Mutating a minibinder against a bacterial YcfA family protein

Target, a bacterial YcfA family protein: MKLPLLTGRQVLATLSRLGFIEIHRKGSHVKMKHPDGRVIVFPFHDPVDRYTLKGALQDAGIPIADFLKEIK

Starting binder: SELDDLIIDANKSMSKVAAENPEFDKVLKSIGSEPGLTSLEKFKKYKEAIKKLPGASSEPVKKQLEKLEKVIEAEES

Predicted starting complex, target first:
């Protein structure tokens, strides 16, 4: 697994750099939508579970490599 | 990080502006779908597009412009 441990804010910021826009939150989960129609939902935890994050990225069609490049 | 905080803040504000302004929502979809743009290039394009909206003088849009400027400055430094 190549994903580091990230806070919910770090995940949110990284997805924002990839063009995703937060549209709402339900409980502890954040839903973001990309202008091209892709949607991701992830738990806003500190840290975000790496297995859960990998699954969320894959379900949203976000290549892991693209996500990793935007972690600052 | 401070950059992360600025981007998150701009993202929330952008969502509100897009919800209130169908013309900006169209621009967001167009710019967001352009291949090969860096996040900095996208933010600069969003800023210029918001300046041209009919209601660009409203407080929510002025605040969004301020947030985009902060992100752009932070990314360029």
């Amino acid at each position: 697994m190549k994903l580091p441990l990230l806070t919910g804010r770090q995940v949110l910021a990284t997805l924002s750099r990839l063009g995703f826009i937060e549209i709402h939150r339900k409980g502890s989960h954040v839903k973001m939508k990309h202008p091209d129609g892709r949607v991701i939902v992830f738990p806003f935890h500190d840290p975000v579970d790496r297995y859960t994050l990998k699954g969320a990225l894959q379900d949203a069609g976000i290549p892991i490599a693209d996500f990793l490049k935007e972690i600052k | 990080s401070e950059l992360d905080d600025l981007i998150i803040d701009a993202n929330k504000s952008m969502s509100k502006v897009a919800a209130e302004n169908p013309e900006f929502d169209k621009v967001l979809k167009s710019i967001g779908s352009e291949p090969g743009l860096t996040s900095l290039e996208k933010f600069k394009k969003y800023k210029e597009a918001i300046k041209k909206l009919p209601g660009a003088s409203s407080e929510p849009v002025k605040k969004q412009l301020e947030k985009l400027e902060k992100v752009i400055e932070a990314e360029e430094s």

All structures and binding changes here were predicted by a computational model, not observed experimentally.

1. The first mutant carried Lys12His, Ser39Asn and Lys42Arg. Binder Lys12 had sat near the like-charged target Arg25, Ser39 against target Arg17, and Lys42 just within reach of target Leu18 and His34. The mutant's predicted hold was firmer, and it became the template, the best design so far and the base for further mutations. Arg42 hydrogen-bonded to the target's Arg17 backbone, Asn39 still leaned on Arg17, and His12 had no steady partner. The new bond and relief of charge repulsion probably outweighed binder Asn11's lost contacts with target Phe20, Ile21 and Glu22.

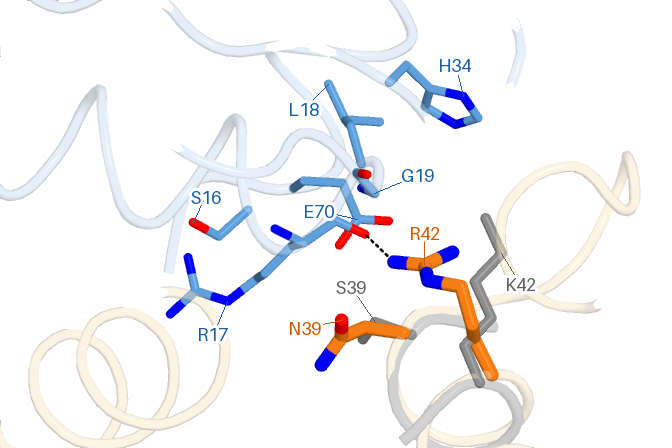
Lys42Arg and Ser39Asn near target Arg17, Leu18 and His34, with old side chains gray, new ones orange and target residues blue. The close-ups each come from a single predicted structure, whose polar contacts are dashed; the text goes by what most predictions agree on, which may be fewer bonds.

2. Next came Leu3Phe, Gly32Ala and Asn39Tyr. Leu3 had grazed target Arg17, Gly32 had grazed target His34 and Pro35, and Asn39 had rested on Arg17. The predicted verdict was a large impairment. Phe3 found no stable partner, although Ala32 and binder Lys29 packed against target Pro35, and Tyr39 against target Arg17 and Lys72. These added contacts did not explain the loss.

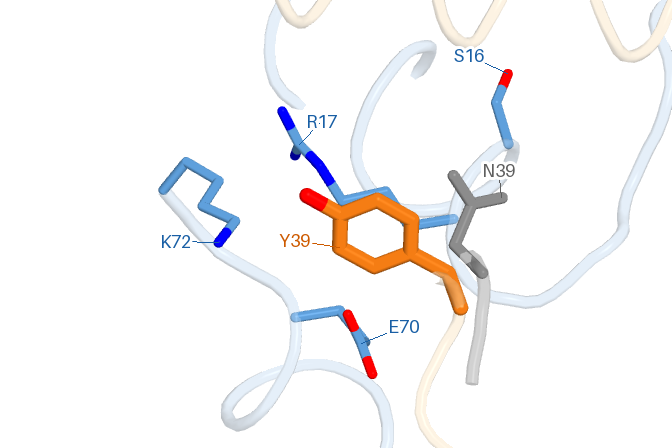
Asn39Tyr beside target Ser16, Arg17 and Lys72.

3. Asp4Lys, Asn11Val and Asn39Gln were tested together. Asp4 had touched target Ala13 and formed a salt bridge with target Arg17, Asn11 had hydrogen-bonded to target Ser16, and Asn39 had contacted Arg17. Against the template, this mutant was predicted to lose heavily on binding. It could not be placed reliably on the target. Putting a positive charge opposite Arg17 was a plausible cause, and valine also lacked a hydrogen-bonding side chain.

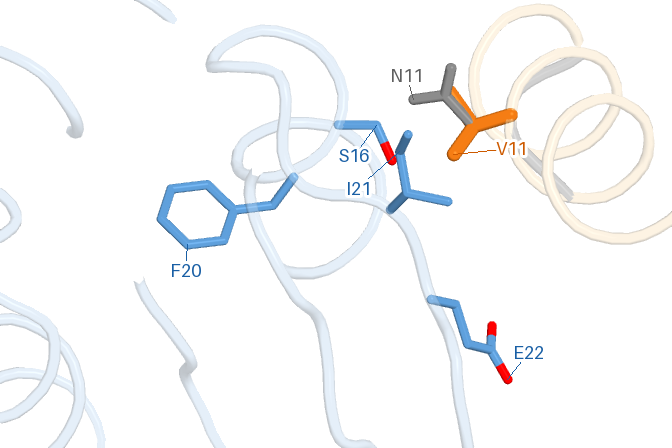
Asn11Val overlaid on the template's pose, near target Ser16, Phe20 and Ile21.

4. This mutant combined Asp4Glu, Ile7Lys and Ser33Asp. Asp4 had paired with target Arg17, Ile7 had lain against target Ser16 and Arg17, and Ser33 against target Pro35 and Asp36. The mutations left the predicted hold far looser, with no dependable bound structure. Lys7 near an arginine and Asp33 near an aspartate could each have introduced repulsion.

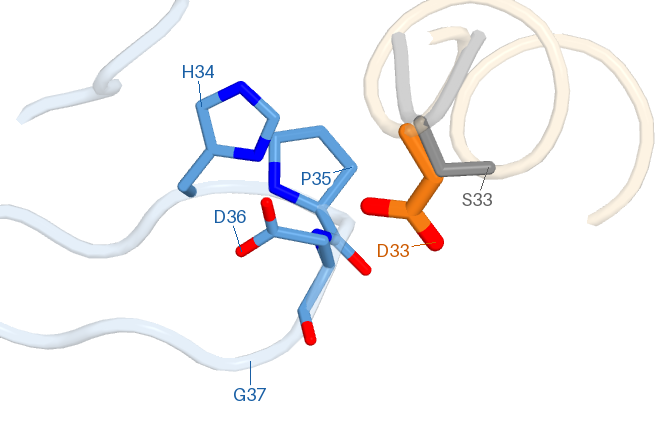
Ser33Asp overlaid on the template's pose, near target Pro35 and Asp36.

5. Asp4Glu was then paired with Ser15Asn. Asp4 had contacted target Ala13 and Arg17, while Ser15 had only brushed target Ile21 and Glu22. Binding was expected to weaken sharply, and the binder's position was uncertain. Neither mutation changed the charge, but both enlarged a side chain, suggesting a tight fit at one or both positions on the first helix.

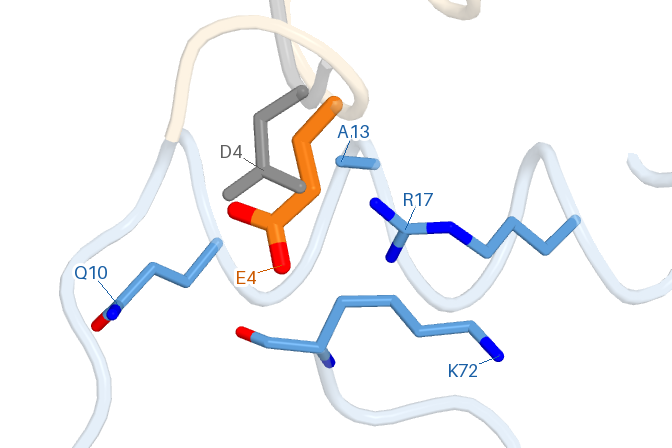
Asp4Glu overlaid on the template's pose, near target Ala13 and Arg17.

6. Gly32Ile, Ser33Ala and Arg42Val followed. Gly32 and Ser33 had adjoined the target's Pro35 loop, and Arg42 had bonded to its Arg17 backbone. Judged against the template, the modelled hold was much looser. The binder shifted: Ile32 met target Ile21 and Lys33, Val42 met Ile21, and Ala33 barely reached Pro35. Despite some gains elsewhere, binder Ile7 left target Ser16 and Arg17, and Ile8 left target Leu12. The new packing apparently could not replace those contacts and the arginine's bond.

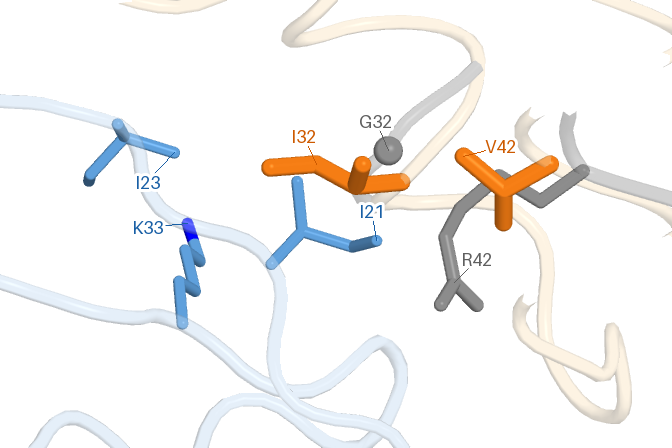
Gly32Ile and Arg42Val near target Ile21, Ile23 and Lys33, with the template overlaid on the mutant's pose.

7. The next mutations were Asn11His, Leu28Ile and Arg42Leu. Asn11 and Arg42 had hydrogen-bonded to target Ser16 and Arg17 respectively, and Leu28 had covered target Ile21. The computed result was a severe impairment, and no convincing complex emerged. Leucine could not supply the arginine's bond, and a histidine ring may have crowded Ser16.

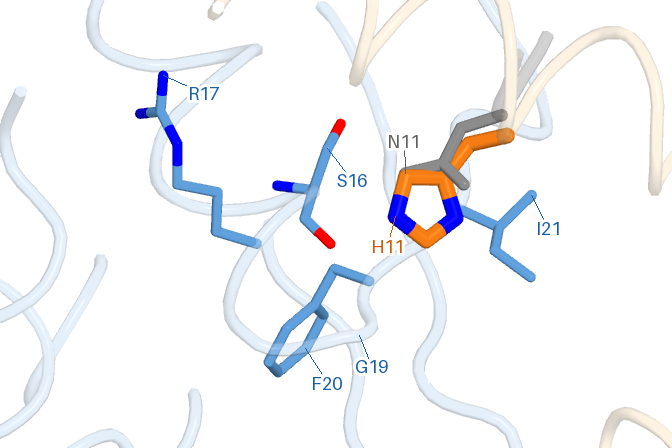
Asn11His overlaid on the template's pose, near target Ser16, Phe20 and Ile21.

8. Leu3Val, Leu28Ile and Asn39Asp changed two binder residues that had bordered target Arg17, Leu3 and Asn39, along with Leu28, which had packed against target Ile21. The prediction put this mutant far behind the template. Val3 had no lasting contact, Ile28 only skimmed target Ile21 and Pro35, and Asp39 formed no salt bridge with Arg17, barely reaching it. Binder Arg42 gained a bond to the target's Ser16 backbone, but the thinner packing probably mattered more.

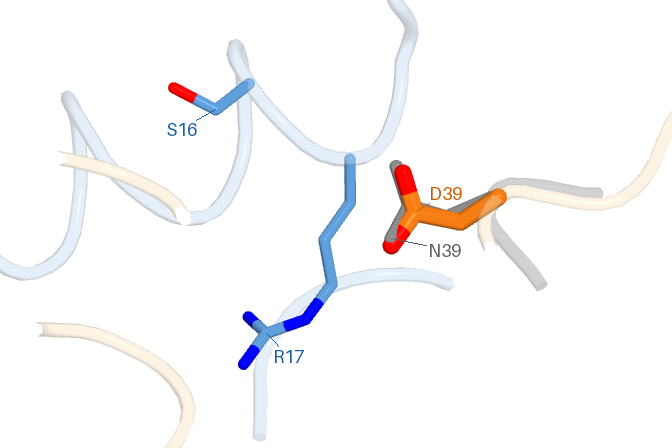
Asn39Asp beside target Ser16 and Arg17.

9. Leu3Met, Asn39Leu and Arg42Lys all involved neighbors of target Arg17, which Leu3 had grazed, Asn39 had leaned on and Arg42 had bonded through the backbone. The mutations left the computed hold much looser. Met3 and Leu39 kept similar contacts, but Lys42 lost the bond and only brushed target His34. This suggested that position 42 benefited from arginine's reach and multiple hydrogen-bond donors, beyond its positive charge.

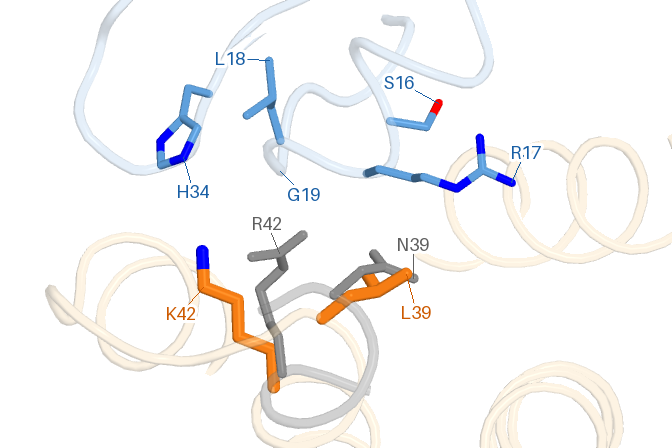
Arg42Lys and Asn39Leu near target Ser16, Arg17 and His34.

10. Leu3Pro, Lys29Asp and Arg42Ser came next. Leu3 and Lys29 had lightly touched target Arg17 and Pro35 respectively, and Arg42 had bonded to the Arg17 backbone. Binding was predicted to weaken. The binder docked differently, with Asp29 forming salt bridges to target Arg50 and Lys54 and a backbone hydrogen bond to target Tyr51. Ser42 bonded to target Gln58, and Pro3 had no steady partner. Losing the arginine while adding an acid may have steered the binder toward this other basic patch.

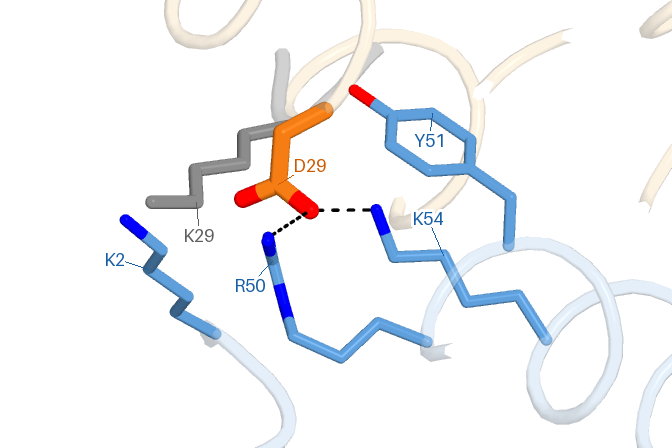
Lys29Asp near target Arg50, Tyr51 and Lys54, with the template overlaid on the mutant's pose.

11. Leu3Phe, Asp4Ala and Asp5Glu altered the start of the first helix. Leu3 had grazed target Arg17, Asp4 had formed a salt bridge with it, and Asp5 had formed another with target Arg9. The predicted hold was far looser than the template's, and the binding position was unresolved. Alanine could not make the first bridge, and the longer glutamate may have fitted the second poorly.

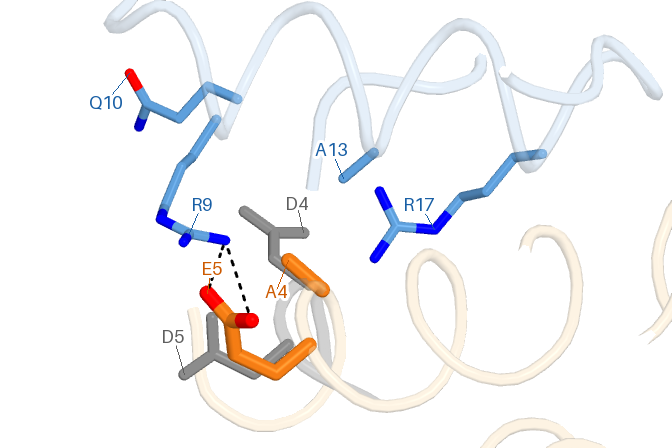
Asp4Ala and Asp5Glu near target Arg9, Ala13 and Arg17.

12. Leu3Phe was also tried with Asp5Asn and Ile8Trp. Leu3 had been near target Arg17, Asp5 had paired with target Arg9, and Ile8 had nestled among target Arg9, Leu12 and Ala13. The modelled verdict was a major impairment, without a trustworthy bound structure. Asparagine removed the charge facing Arg9, and tryptophan was probably too bulky for the isoleucine's space.

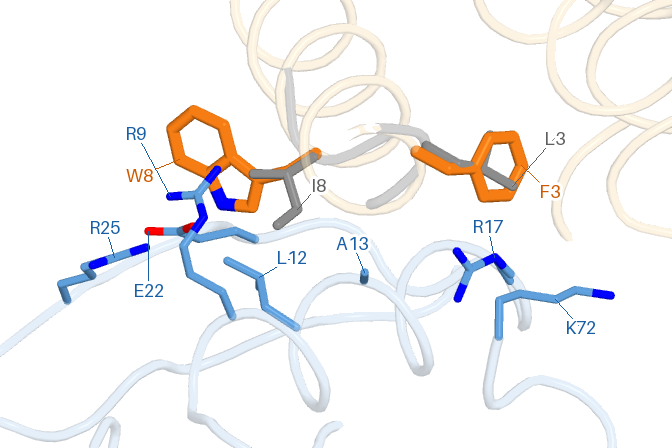
Ile8Trp and Leu3Phe overlaid on the template's pose, near target Arg9, Leu12, Ala13 and Arg17.

13. This mutant carried Ser33Asn, Asn39Ser and Ser57Asp. Ser33 had touched target Pro35 and Asp36, Asn39 had touched target Arg17, and Ser57 had no regular partner. It was predicted to roughly tie on binding, so the template was kept. Asn33 added hydrogen bonds to the Pro35 and Asp36 backbone, Ser39 still contacted Arg17, and Asp57 stayed free. Binder Asn11 and Ser15 also regained contacts along target Phe20 to Glu22. The extra bonds may merely have replaced bonds to water.

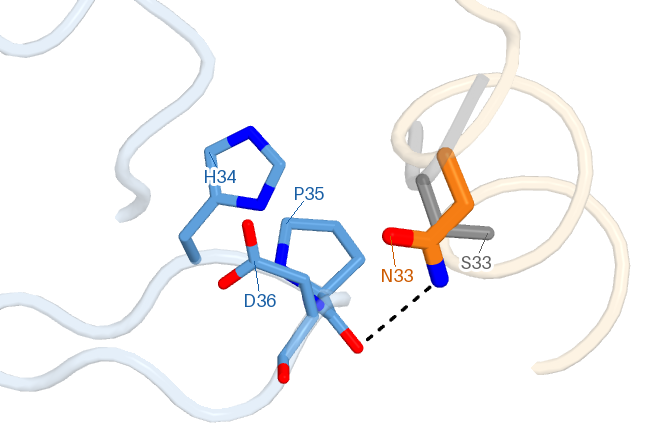
Ser33Asn beside target His34, Pro35 and Asp36.

14. Asn11Ser was combined with Asn39Ser. Asn11 had hydrogen-bonded to target Ser16, including its backbone, and Asn39 had rested on target Arg17. The pair left the predicted hold tighter, and this mutant became the template. Ser11 only brushed target Ser16 and Ile21, Ser39 kept the Arg17 contact, and binder Arg42 now bonded to the backbone of both Ser16 and Arg17. Smaller side chains may have let the binder seat better, though neither mutation was tested alone.

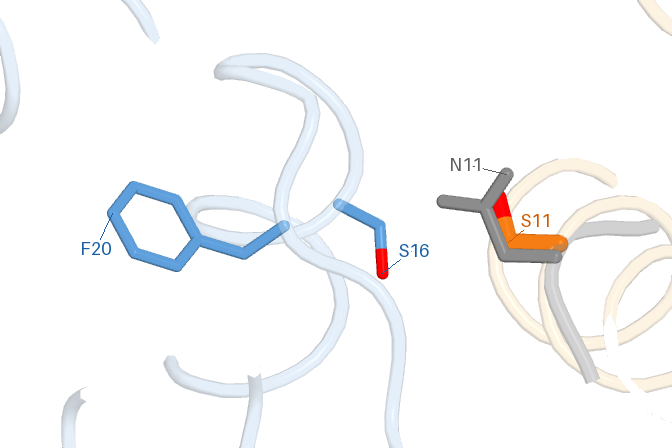
Asn11Ser beside target Ser16 and Phe20.

15. Asp5His, Ser11Asp and Ser15Asn were made on that template. Asp5 had paired with target Arg9, Ser11 had skimmed target Ser16 and Ile21, and Ser15 had skimmed Ile21 and Glu22. Binding was expected to weaken greatly, and no reliable placement was found. Likely costs included losing the salt bridge and forcing a charge and extra bulk into a close-fitting area.

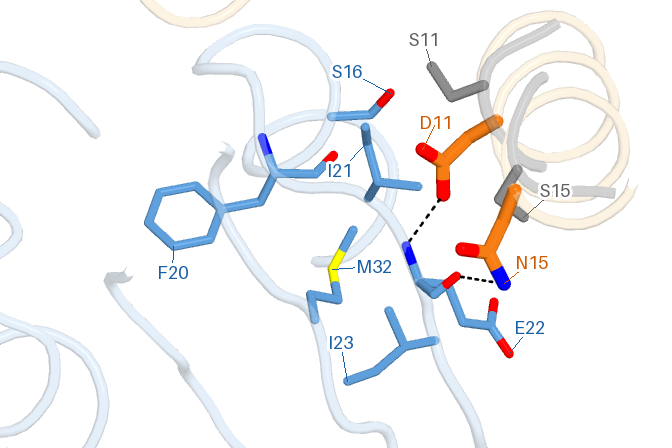
Ser11Asp and Ser15Asn near target Ser16, Ile21 and Glu22.

16. Ile7Leu and Arg42Ile both involved target Ser16 and Arg17, which Ile7 had packed against and Arg42 had bonded through the backbone. The mutant's computed hold was much looser. Leu7 kept its packing, but Ile42 simply rested on target Gly19 and the binder shifted. Binder Leu28 moved from target Ile21 to Lys33, while binder Met14 and Ser15 picked up target Ile21 and Ile23. The arginine's bonds had probably helped hold the binder in register.

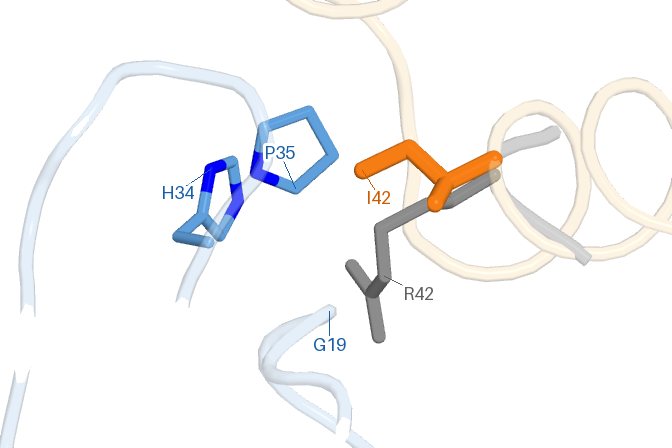
Arg42Ile near target Gly19, His34 and Pro35, with the template overlaid on the mutant's pose.

17. Ile7Thr came with Gly55Asp and Lys63Glu. Ile7 had lain against target Ser16 and Arg17, while Gly55 and Lys63 had no steady target contact. The predicted verdict was improvement, and all three were carried forward. Thr7 touched target Ala13, Ser16 and Arg17 only lightly, but binder Leu3 now packed against target Lys72 and His12 hydrogen-bonded to target Glu22. The smaller threonine may have let the helix settle. Asp55 and Glu63 made no steady contact, though their negative charge could have suited this basic target from a distance.

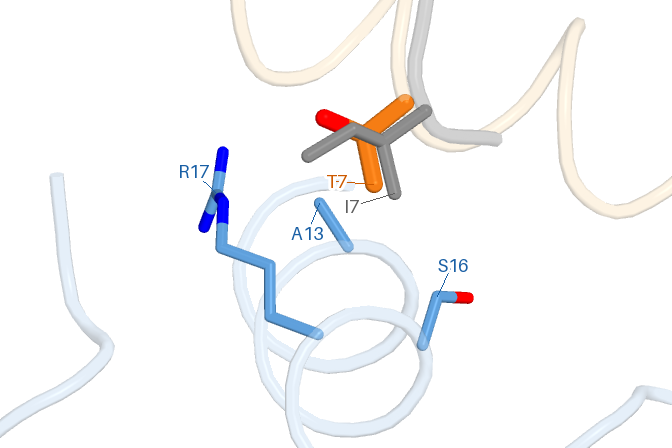
Ile7Thr beside target Ala13, Ser16 and Arg17.

18. Asp5Ala, Ile8Glu and Arg42Gln were introduced together. Asp5 had paired with target Arg9, Ile8 had packed against target Arg9, Leu12 and Ala13, and Arg42 had bonded to the target's Ser16 and Arg17 backbone. This mutant was predicted to lose badly to the template, and its bound position was unclear. Removing a salt bridge, a hydrophobic contact and the arginine at once was probably too much.

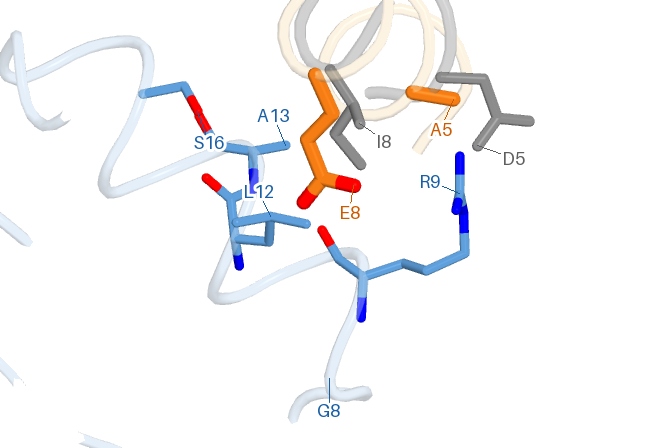
Ile8Glu and Asp5Ala overlaid on the template's pose, near target Arg9, Leu12 and Ala13.

The best design overall was mutant 17, with a confidently modelled interface and far better predicted binding than the start. It carried Ile7Thr, Asn11Ser, Lys12His, Lys42Arg, Gly55Asp and Lys63Glu, with position 39 back at serine.

Final binder: SELDDLTIDASHSMSKVAAENPEFDKVLKSIGSEPGLTSLERFKKYKEAIKKLPDASSEPVKEQLEKLEKVIEAEES

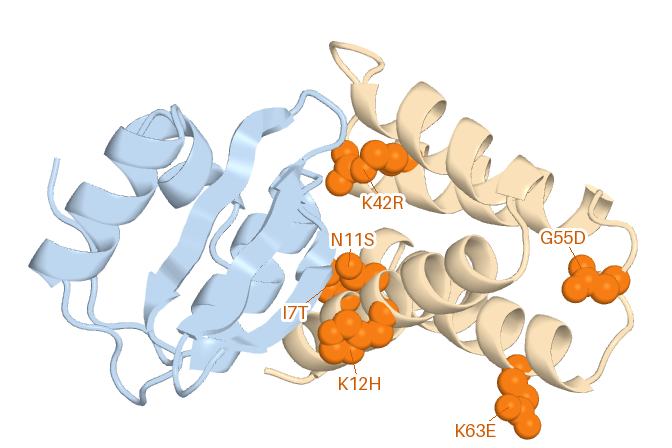
The final complex, with the target pale blue, the binder pale orange and side chains that differ from the start as orange spheres.

The predictions favored a binder gripping the target's helix from Arg9 to Arg17. Binder Asp4 and Asp5 supplied short acidic side chains for target Arg17 and Arg9, Ile8 provided a medium-sized hydrophobe over target Leu12 and Ala13, and Arg42 donated hydrogen bonds to the target's Ser16 and Arg17 backbone. Every mutant that replaced one of these four fared worse, although always with other mutations present. Around that core, the predictions favored binder Leu28 on target Ile21, Leu3 against target Lys72, His12 toward target Glu22, and small polar residues at binder positions 7, 11, 15 and 39. They argued against extra bulk at those four positions, against lysines facing the target's arginines, and against trading Arg42's bonds for hydrophobic packing.